Side-chain recognition between a nanobody and the acetyltransferase NatE

The target is the eukaryotic N-terminal methionine N(alpha)-acetyltransferase NatE: MTRGNTELGEVTHHNIKQLKKLNQVVFPVSYNDKFYKDVLEVGELAKLAYFNDIVVGAVCCRIDVSENQRRLYIMTLGVLAPYRRYGIGTVMLEHVLKICEQDGNFDNVYLHVQVNNDSAIKFYENFGFEIVERKQNYYKRIEPADAFVLQKTFKK

The starting binder is a nanobody of 122 residues: DVQLVESGGGSVQAGGSLRLSCAASGRTSTIWEMAWFRQAPGKEREFVVAINLYIDEASYADSVKGRFTISVDNAKDTVYLQMNSLKPEDTAVYYCAAAIFVSRSLSSYNYWGLGTQVTVSS

A model of the two together, with the target as the first chain:
Amino acid sequence: MTRGNTELGEVTHHNIKQLKKLNQVVFPVSYNDKFYKDVLEVGELAKLAYFNDIVVGAVCCRIDVSENQRRLYIMTLGVLAPYRRYGIGTVMLEHVLKICEQDGNFDNVYLHVQVNNDSAIKFYENFGFEIVERKQNYYKRIEPADAFVLQKTFKK
Amino acid sequence: DVQLVESGGGSVQAGGSLRLSCAASGRTSTIWEMAWFRQAPGKEREFVVAINLYIDEASYADSVKGRFTISVDNAKDTVYLQMNSLKPEDTAVYYCAAAIFVSRSLSSYNYWGLGTQVTVSS
Repeated sequence: MTRGNTELGEVTHHNIKQLKKLNQVVFPVSYNDKFYKDVLEVGELAKLAYFNDIVVGAVCCRIDVSENQRRLYIMTLGVLAPYRRYGIGTVMLEHVLKICEQDGNFDNVYLHVQVNNDSAIKFYENFGFEIVERKQNYYKRIEPADAFVLQKTFKK
Repeated sequence: DVQLVESGGGSVQAGGSLRLSCAASGRTSTIWEMAWFRQAPGKEREFVVAINLYIDEASYADSVKGRFTISVDNAKDTVYLQMNSLKPEDTAVYYCAAAIFVSRSLSSYNYWGLGTQVTVSS
């Protein structure tokens, strides 16, 4: 559901500080300078979400390539708390899934979430993600420390 | 490309300590996790420890928890493994590995060092 004007924009050297401030507010872990340097190199896999011209959310992904799999990893996807009921997360996740659909060569898309993050788990499950693994003690500085791996597998 | 070079291996008596180093060079921004694995004679390669380079957090195999500590020197693109209270069963070739996502699976690591021998005598 979208109310108001929700638009996605590029992450650039001019707005990277806005992404950093957003992530510091939204996520319980701190991403370091390497993360932001790498995000500037991923093109359409990183987007800021604007709601009525205000930056209120962001998504950052990278491509994981191994011998037998090509996967998309969602590193971060988040929306400022006051704006979470306006469908902004859906716009961002649909953008990511559209990239996967148009590409056609991804085996799956996946991410980690804290095991107690019921709202995030429900959000991703509504898009066909499944819990495929539990990683014990994945986080060192927050509780609970365990993460679920959520994965959406694509039919080819 | 990324290249990984291990150093610091050697022989030590049980109860002793060693510090392994893994220097990464090239485009280190293509990886976001580094790990140590080890392989004892006649056994399969096993996970020891991994560190997530975006959030600076590490996960240890149960067999080494409390004895081994991983650390990162970002200025040198080098990862260290401090191994304390060494036991004969820690004897193995230790491999540094780098991956583009969080995983403990060998198939998930794209770059490997040549390994460094650690021998712990009774």

The site combines a loop (target V29 to N32), helical residues K34, F35 and D38, strand residues including R62, D64, Y73, M75 and Y110, and another loop bearing K140 and R141. The binder's CDR1 lies against K34, R62 and Y73. Its CDR2 spans the first loop and the helix and reaches K140, while CDR3 sits around D64, V65 and Y110. Both chains are numbered sequentially, without an antibody numbering scheme.

All structures and changes in binding described here are computed, not measured. Each variant is made from, and compared with, the parent sequence, meaning the best design up to that point. Mutations are always in the binder.

Y54S/D56Q probably impairs binding severely. In the parent, binder Y54 lies among target K34, F35, D38 and M75, hydrogen-bonds to D38 and R62, and ties its backbone to N32. Binder D56 only grazes N32 and R141. The variant cannot be placed reliably, so its contacts are unknown. Losing the tyrosine ring is the likelier cause, although the two mutations are not separated.

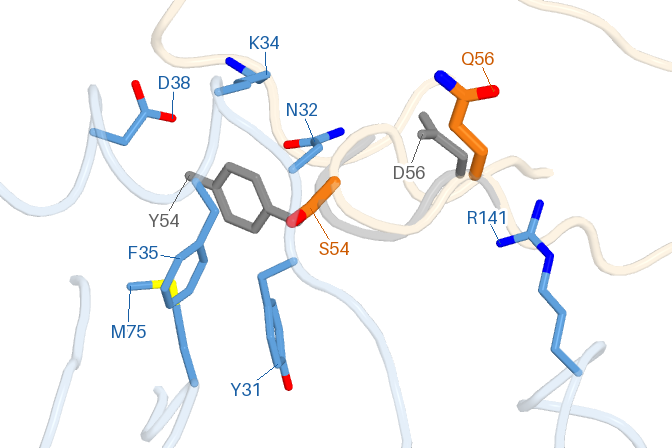
Y54S/D56Q, laid onto the parent's pose near target N32, K34, F35 and D38, with old side chains in gray, new ones in orange and target residues in blue. These views use one predicted model apiece and draw its polar contacts as dashes; the text goes by what most predictions agree on, which may be fewer bonds.

The E57D variant probably binds the target better. Binder E57 rests against target K140 and hydrogen-bonds to its backbone. Aspartate gives up that bond but stays against K140, also meets R141, and forms a salt bridge with it. Binder S59 gains a contact with K140 as well. The charge is unchanged, so the shorter side chain seems to position its carboxylate better for this basic loop. E57D enters the parent sequence.

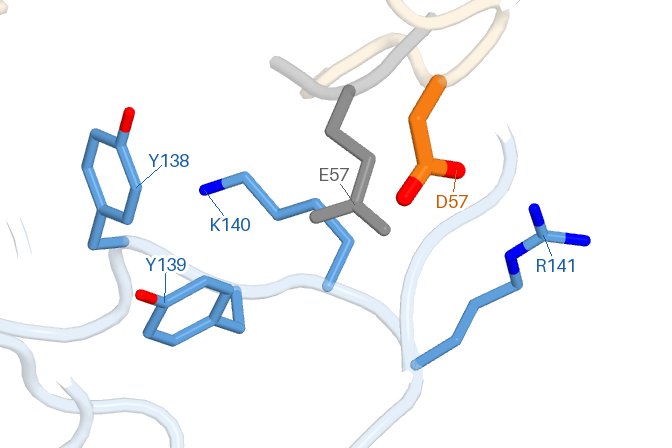
E57D beside target Y138, Y139, K140 and R141.

According to the structural model, T30S leaves binding unaffected. Threonine and serine alike make only glancing contact with target R62, which suggests that the threonine methyl group has little to do. The parent keeps T30.

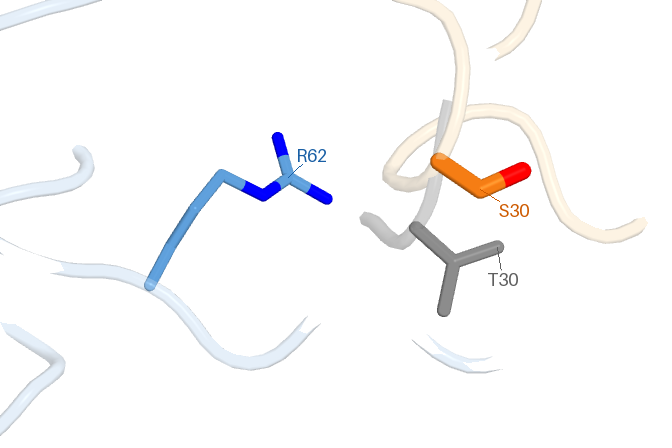
T30S beside target R62.

In silico, the affinity of the Y54L/F101M variant falls far below the parent's. The mutations remove binder Y54 from its place against the helix and binder F101 from target D64, S66 and R71, and no dependable pose emerges. Both replacements are hydrophobic, but neither is aromatic, and leucine cannot reproduce the tyrosine's hydrogen bond to target D38. The loss cannot be divided between them, and both are discarded.

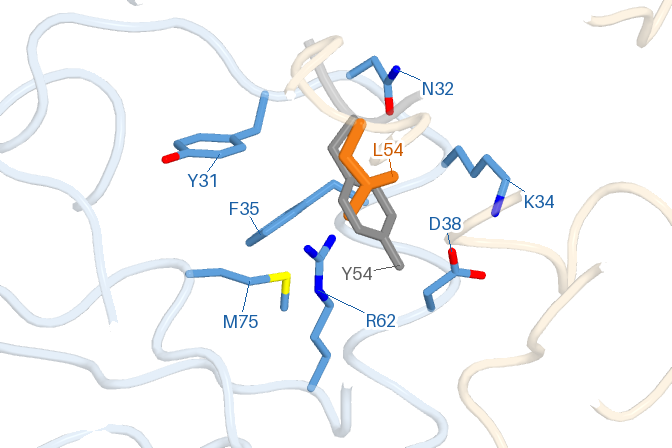
Y54L among target N32, K34, F35, D38 and M75.

With Y54R, the predicted interaction is badly undermined. Again the model finds no convincing arrangement, and here the change at position 54 is alone responsible. Arginine is long and could in principle pair with target D38, but it would also bring positive charge near K34 and R62. The site appears to want the tyrosine's combination of a rigid, flat ring and a neutral hydroxyl. Y54 stays.

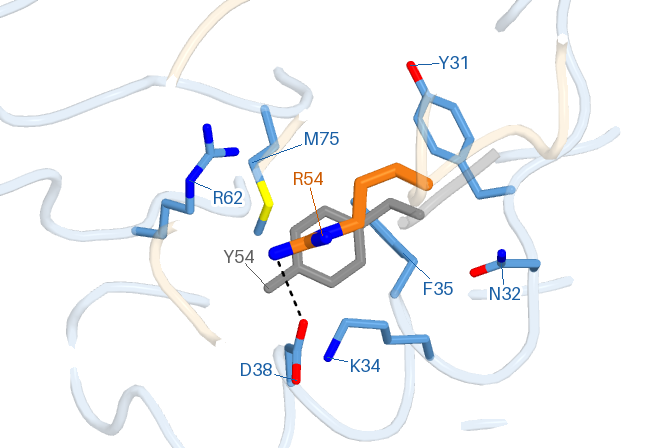
Y54R near target K34, F35, D38 and R62.

L53K probably makes no difference to binding. The backbone hydrogen bond to target N32 survives, while the leucine's contact with K34 disappears and the lysine comes near the like charge of R62. Binder D57 also loses its contact with K140, and framework N74 its contact with K34. These changes look unfavorable and do not explain the neutral result, unless the backbone bond is what chiefly counts here. L53 is retained.

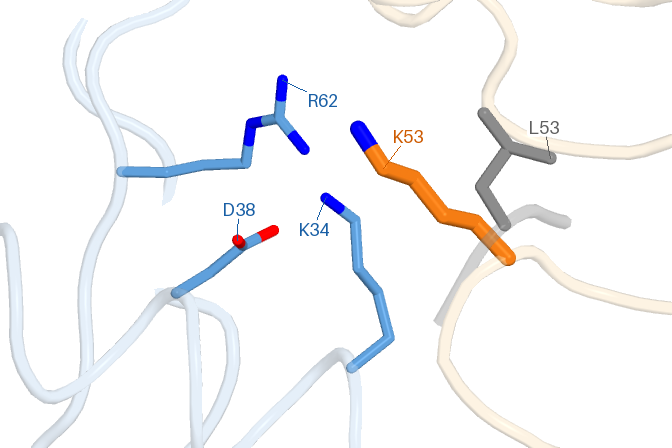
L53K near target K34, D38 and R62.

The I100M variant is expected to bind about as well as the parent. Binder I100 touches target S66, and the longer, more flexible methionine reaches V65 too. The additional contact brings no evident benefit, so the parent keeps isoleucine.

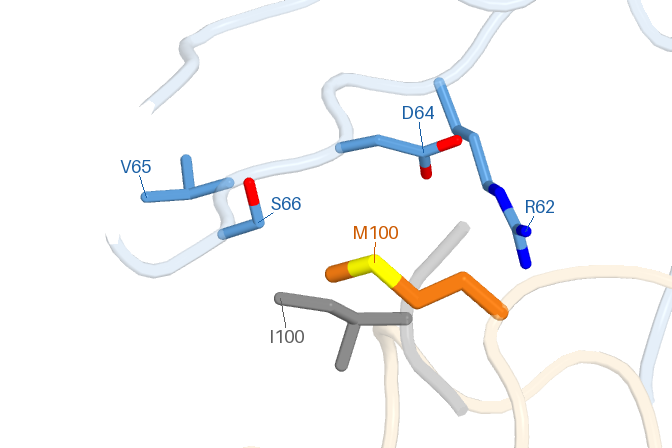
I100M beside target R62, D64, V65 and S66.

According to the model, Y54A/F101V sharply decreases binding. No trustworthy pose remains once both rings give way to small aliphatic groups. Alanine can neither fill the space along target K34, F35 and M75 nor bond to D38 through its side chain. Valine's share is unknown, but the result resembles that of every earlier replacement of binder Y54. Neither mutation is kept.

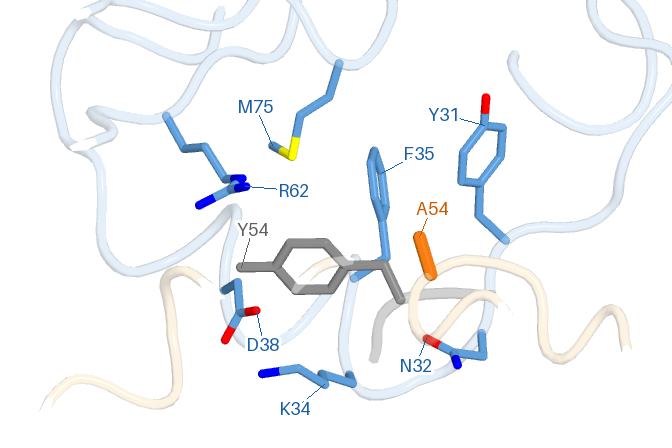
Y54A among target N32, K34, F35, D38 and M75.

The computed affinity of the R104V variant is on par with the parent's. Binder R104 sits close to the like charge of target K140, whereas valine merely brushes E133. Binder Y54 meanwhile loses contact with M75. Either the repulsion is weak or its relief is offset, and R104 remains.

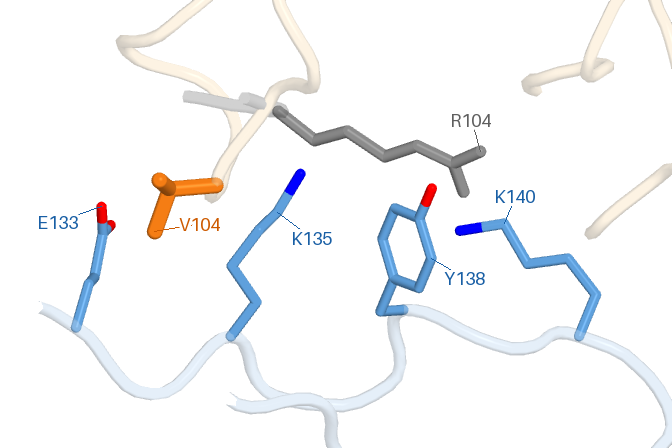
R104V near target E133, K135, Y138 and K140.

I55T reinforces the modelled interaction. Isoleucine and threonine both lie against target V29 and Y31, so the contacts do not account for the gain. Threonine keeps the branched shape while being smaller and more polar, which may suit a loop with exposed backbone groups. I55T joins E57D in the parent sequence.

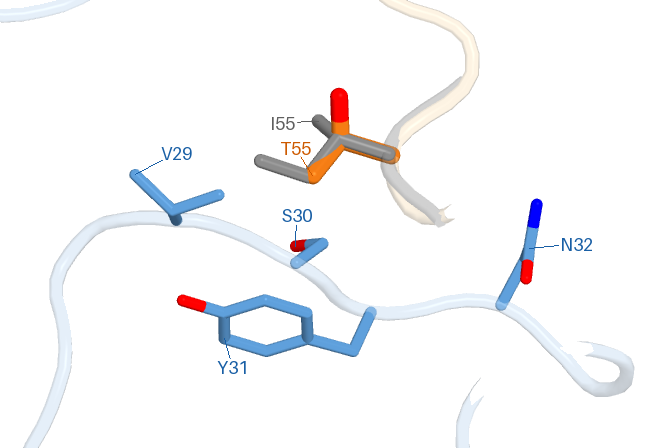
I55T against target V29, S30, Y31 and N32.

L53Q probably has no effect on binding. Glutamine preserves both the backbone hydrogen bond to target N32 and the contact with K34. With leucine, lysine and glutamine faring alike, this position seems to contribute mainly through its backbone. The parent is unchanged.

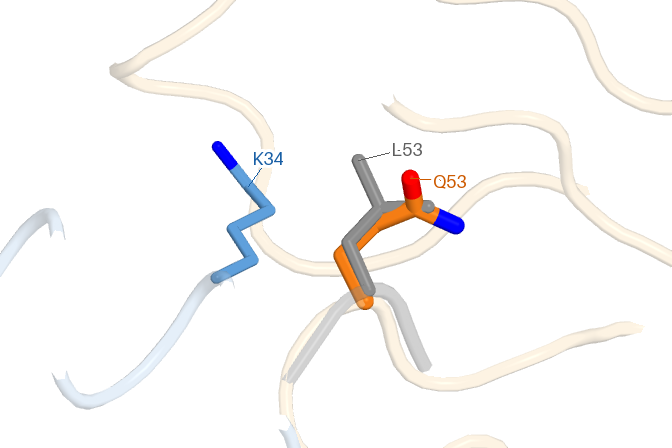
L53Q beside target K34.

The N110E variant probably binds about as well as the parent. Binder N110 has no persistent contact with the target, and glutamate only skims target S66. The new charge finds no partner at this edge of the interface and is not adopted.

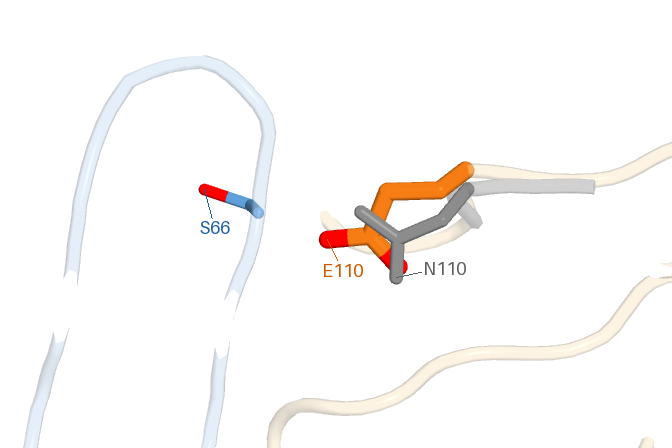
N110E near target S66.

In the structural model, F101R leaves binding essentially as it was. Binder F101 lies against target D64, S66 and R71, while arginine settles into no lasting contact, despite the possibility of pairing with D64. The contacts do not explain why this costs nothing, but the ring is evidently dispensable in the model. That points further to Y54 as the source of the losses in the earlier double variants. F101R is not carried forward.

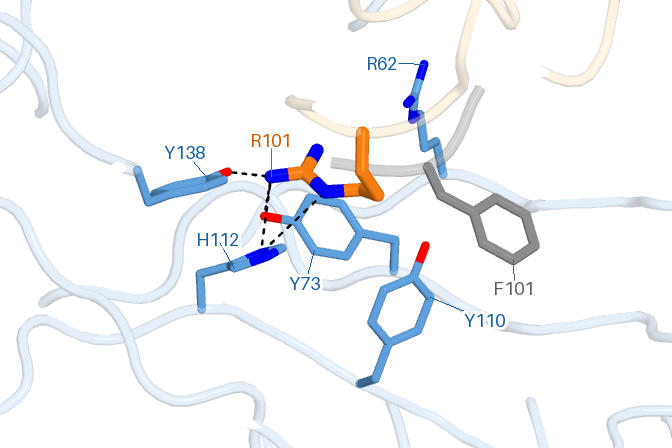
F101R, with the parent laid onto the variant's pose, shown with target R62, Y73, Y110, H112 and Y138.

In silico, the affinity of the T55V/L106I variant declines relative to the parent's. Valine meets target V29 and Y31 just as threonine does, and neither residue at binder position 106 engages the target consistently. Valine is nearly threonine's shape, with a methyl in place of the hydroxyl, so the result fits the preference for polarity suggested by I55T. An indirect effect of L106I on CDR3 cannot be excluded. Both mutations are dropped.

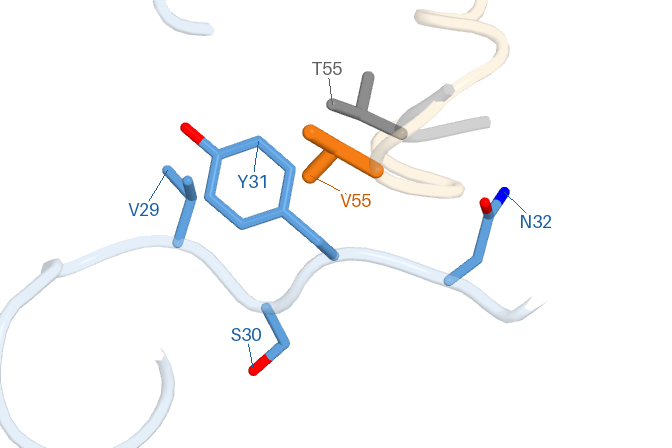
T55V against target V29, S30, Y31 and N32.

With D56E/F101I, the predicted interaction is greatly strengthened. Glutamate keeps the hydrogen bond that binder D56 makes to target N32 in this parent. Isoleucine retains the phenylalanine's contacts with D64 and S66 and exchanges R71 for the nonpolar V65. New backbone hydrogen bonds appear in all three binder loops, from T28 to target K34, T55 to R141 and V102 to D64, although binder Y54 loses a bond to R62. Such scattered gains suggest that the whole binder seats more closely, an effect that cannot be assigned to either mutation alone. Both enter the parent sequence.

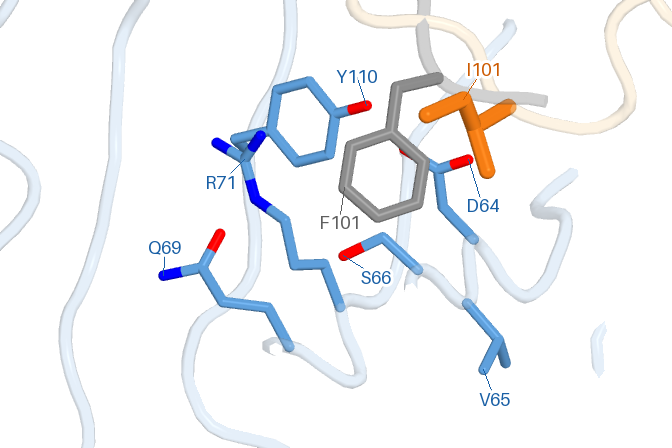
F101I beside target D64, V65, S66 and R71.

T28D/S103A probably weakens binding greatly. Binder T28 makes a backbone hydrogen bond to target K34, and S103 lightly touches D64, R71 and Y110. Neither replacement holds a stable contact, so aspartate does not gain the salt bridge that a nearby lysine might offer. Elsewhere, binder T55 loses its backbone bond to R141, S59 its hydrogen bond to K140, and I101 its contact with V65. New nonbonded contacts of D57 with R141 and S59 with K140 do not compensate. The binder appears to shift in its site, though which mutation causes this is unresolved. The parent is retained.

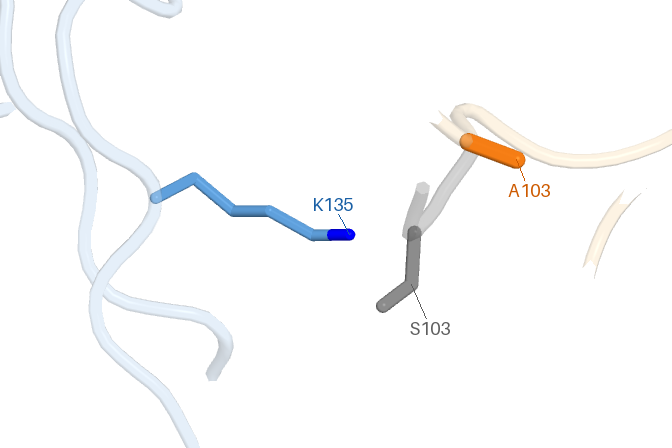
S103A, with the parent laid onto the variant's pose, shown with target K135.

The best design overall carries I55T/D56E/E57D/F101I. It has a confidently modelled interface and is predicted to bind far better than the starting nanobody: DVQLVESGGGSVQAGGSLRLSCAASGRTSTIWEMAWFRQAPGKEREFVVAINLYTEDASYADSVKGRFTISVDNAKDTVYLQMNSLKPEDTAVYYCAAAIIVSRSLSSYNYWGLGTQVTVSS

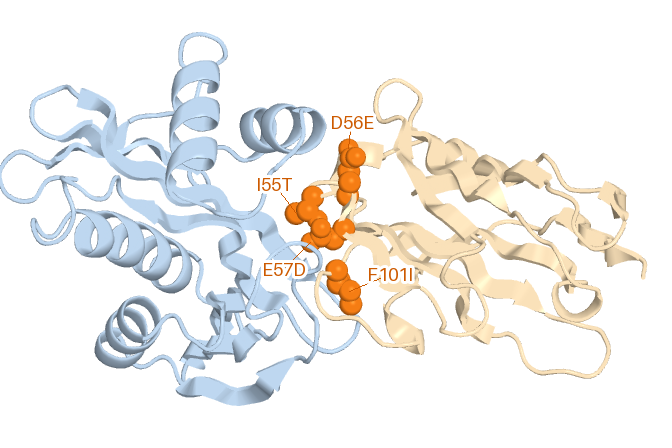
The final complex, with the target in pale blue, the binder in pale orange and the side chains that differ from the start as orange spheres.

For this target, the predictions favor a binder built around CDR2. Position 54 calls for tyrosine, with its ring against target K34 and F35, its hydroxyl available to D38 and its backbone bonded to N32. Beside it, they favor a small, polar, branched threonine at 55 against V29 and Y31, and the short acid aspartate at 57 for K140 and R141, supported by S59. Glutamate at 56, bonded to N32, is favored jointly with the aliphatic isoleucine at 101, which covers D64 to S66. Binder W32 against R62, Y73 and M75, and V102 against D64, Y73 and Y110, complete the modelled interface, although neither was varied.

Binder positions 30, 53, 100, 104 and 110 tolerate the replacements tried, with no predicted gain. The predictions argue against replacing Y54, returning to a purely hydrophobic residue at 55, or introducing T28D and S103A together. They also give little reason to add a charge simply because an opposite one lies nearby: the favored changes all leave the binder's charge as it was and adjust the length, shape or polarity of side chains already at the interface.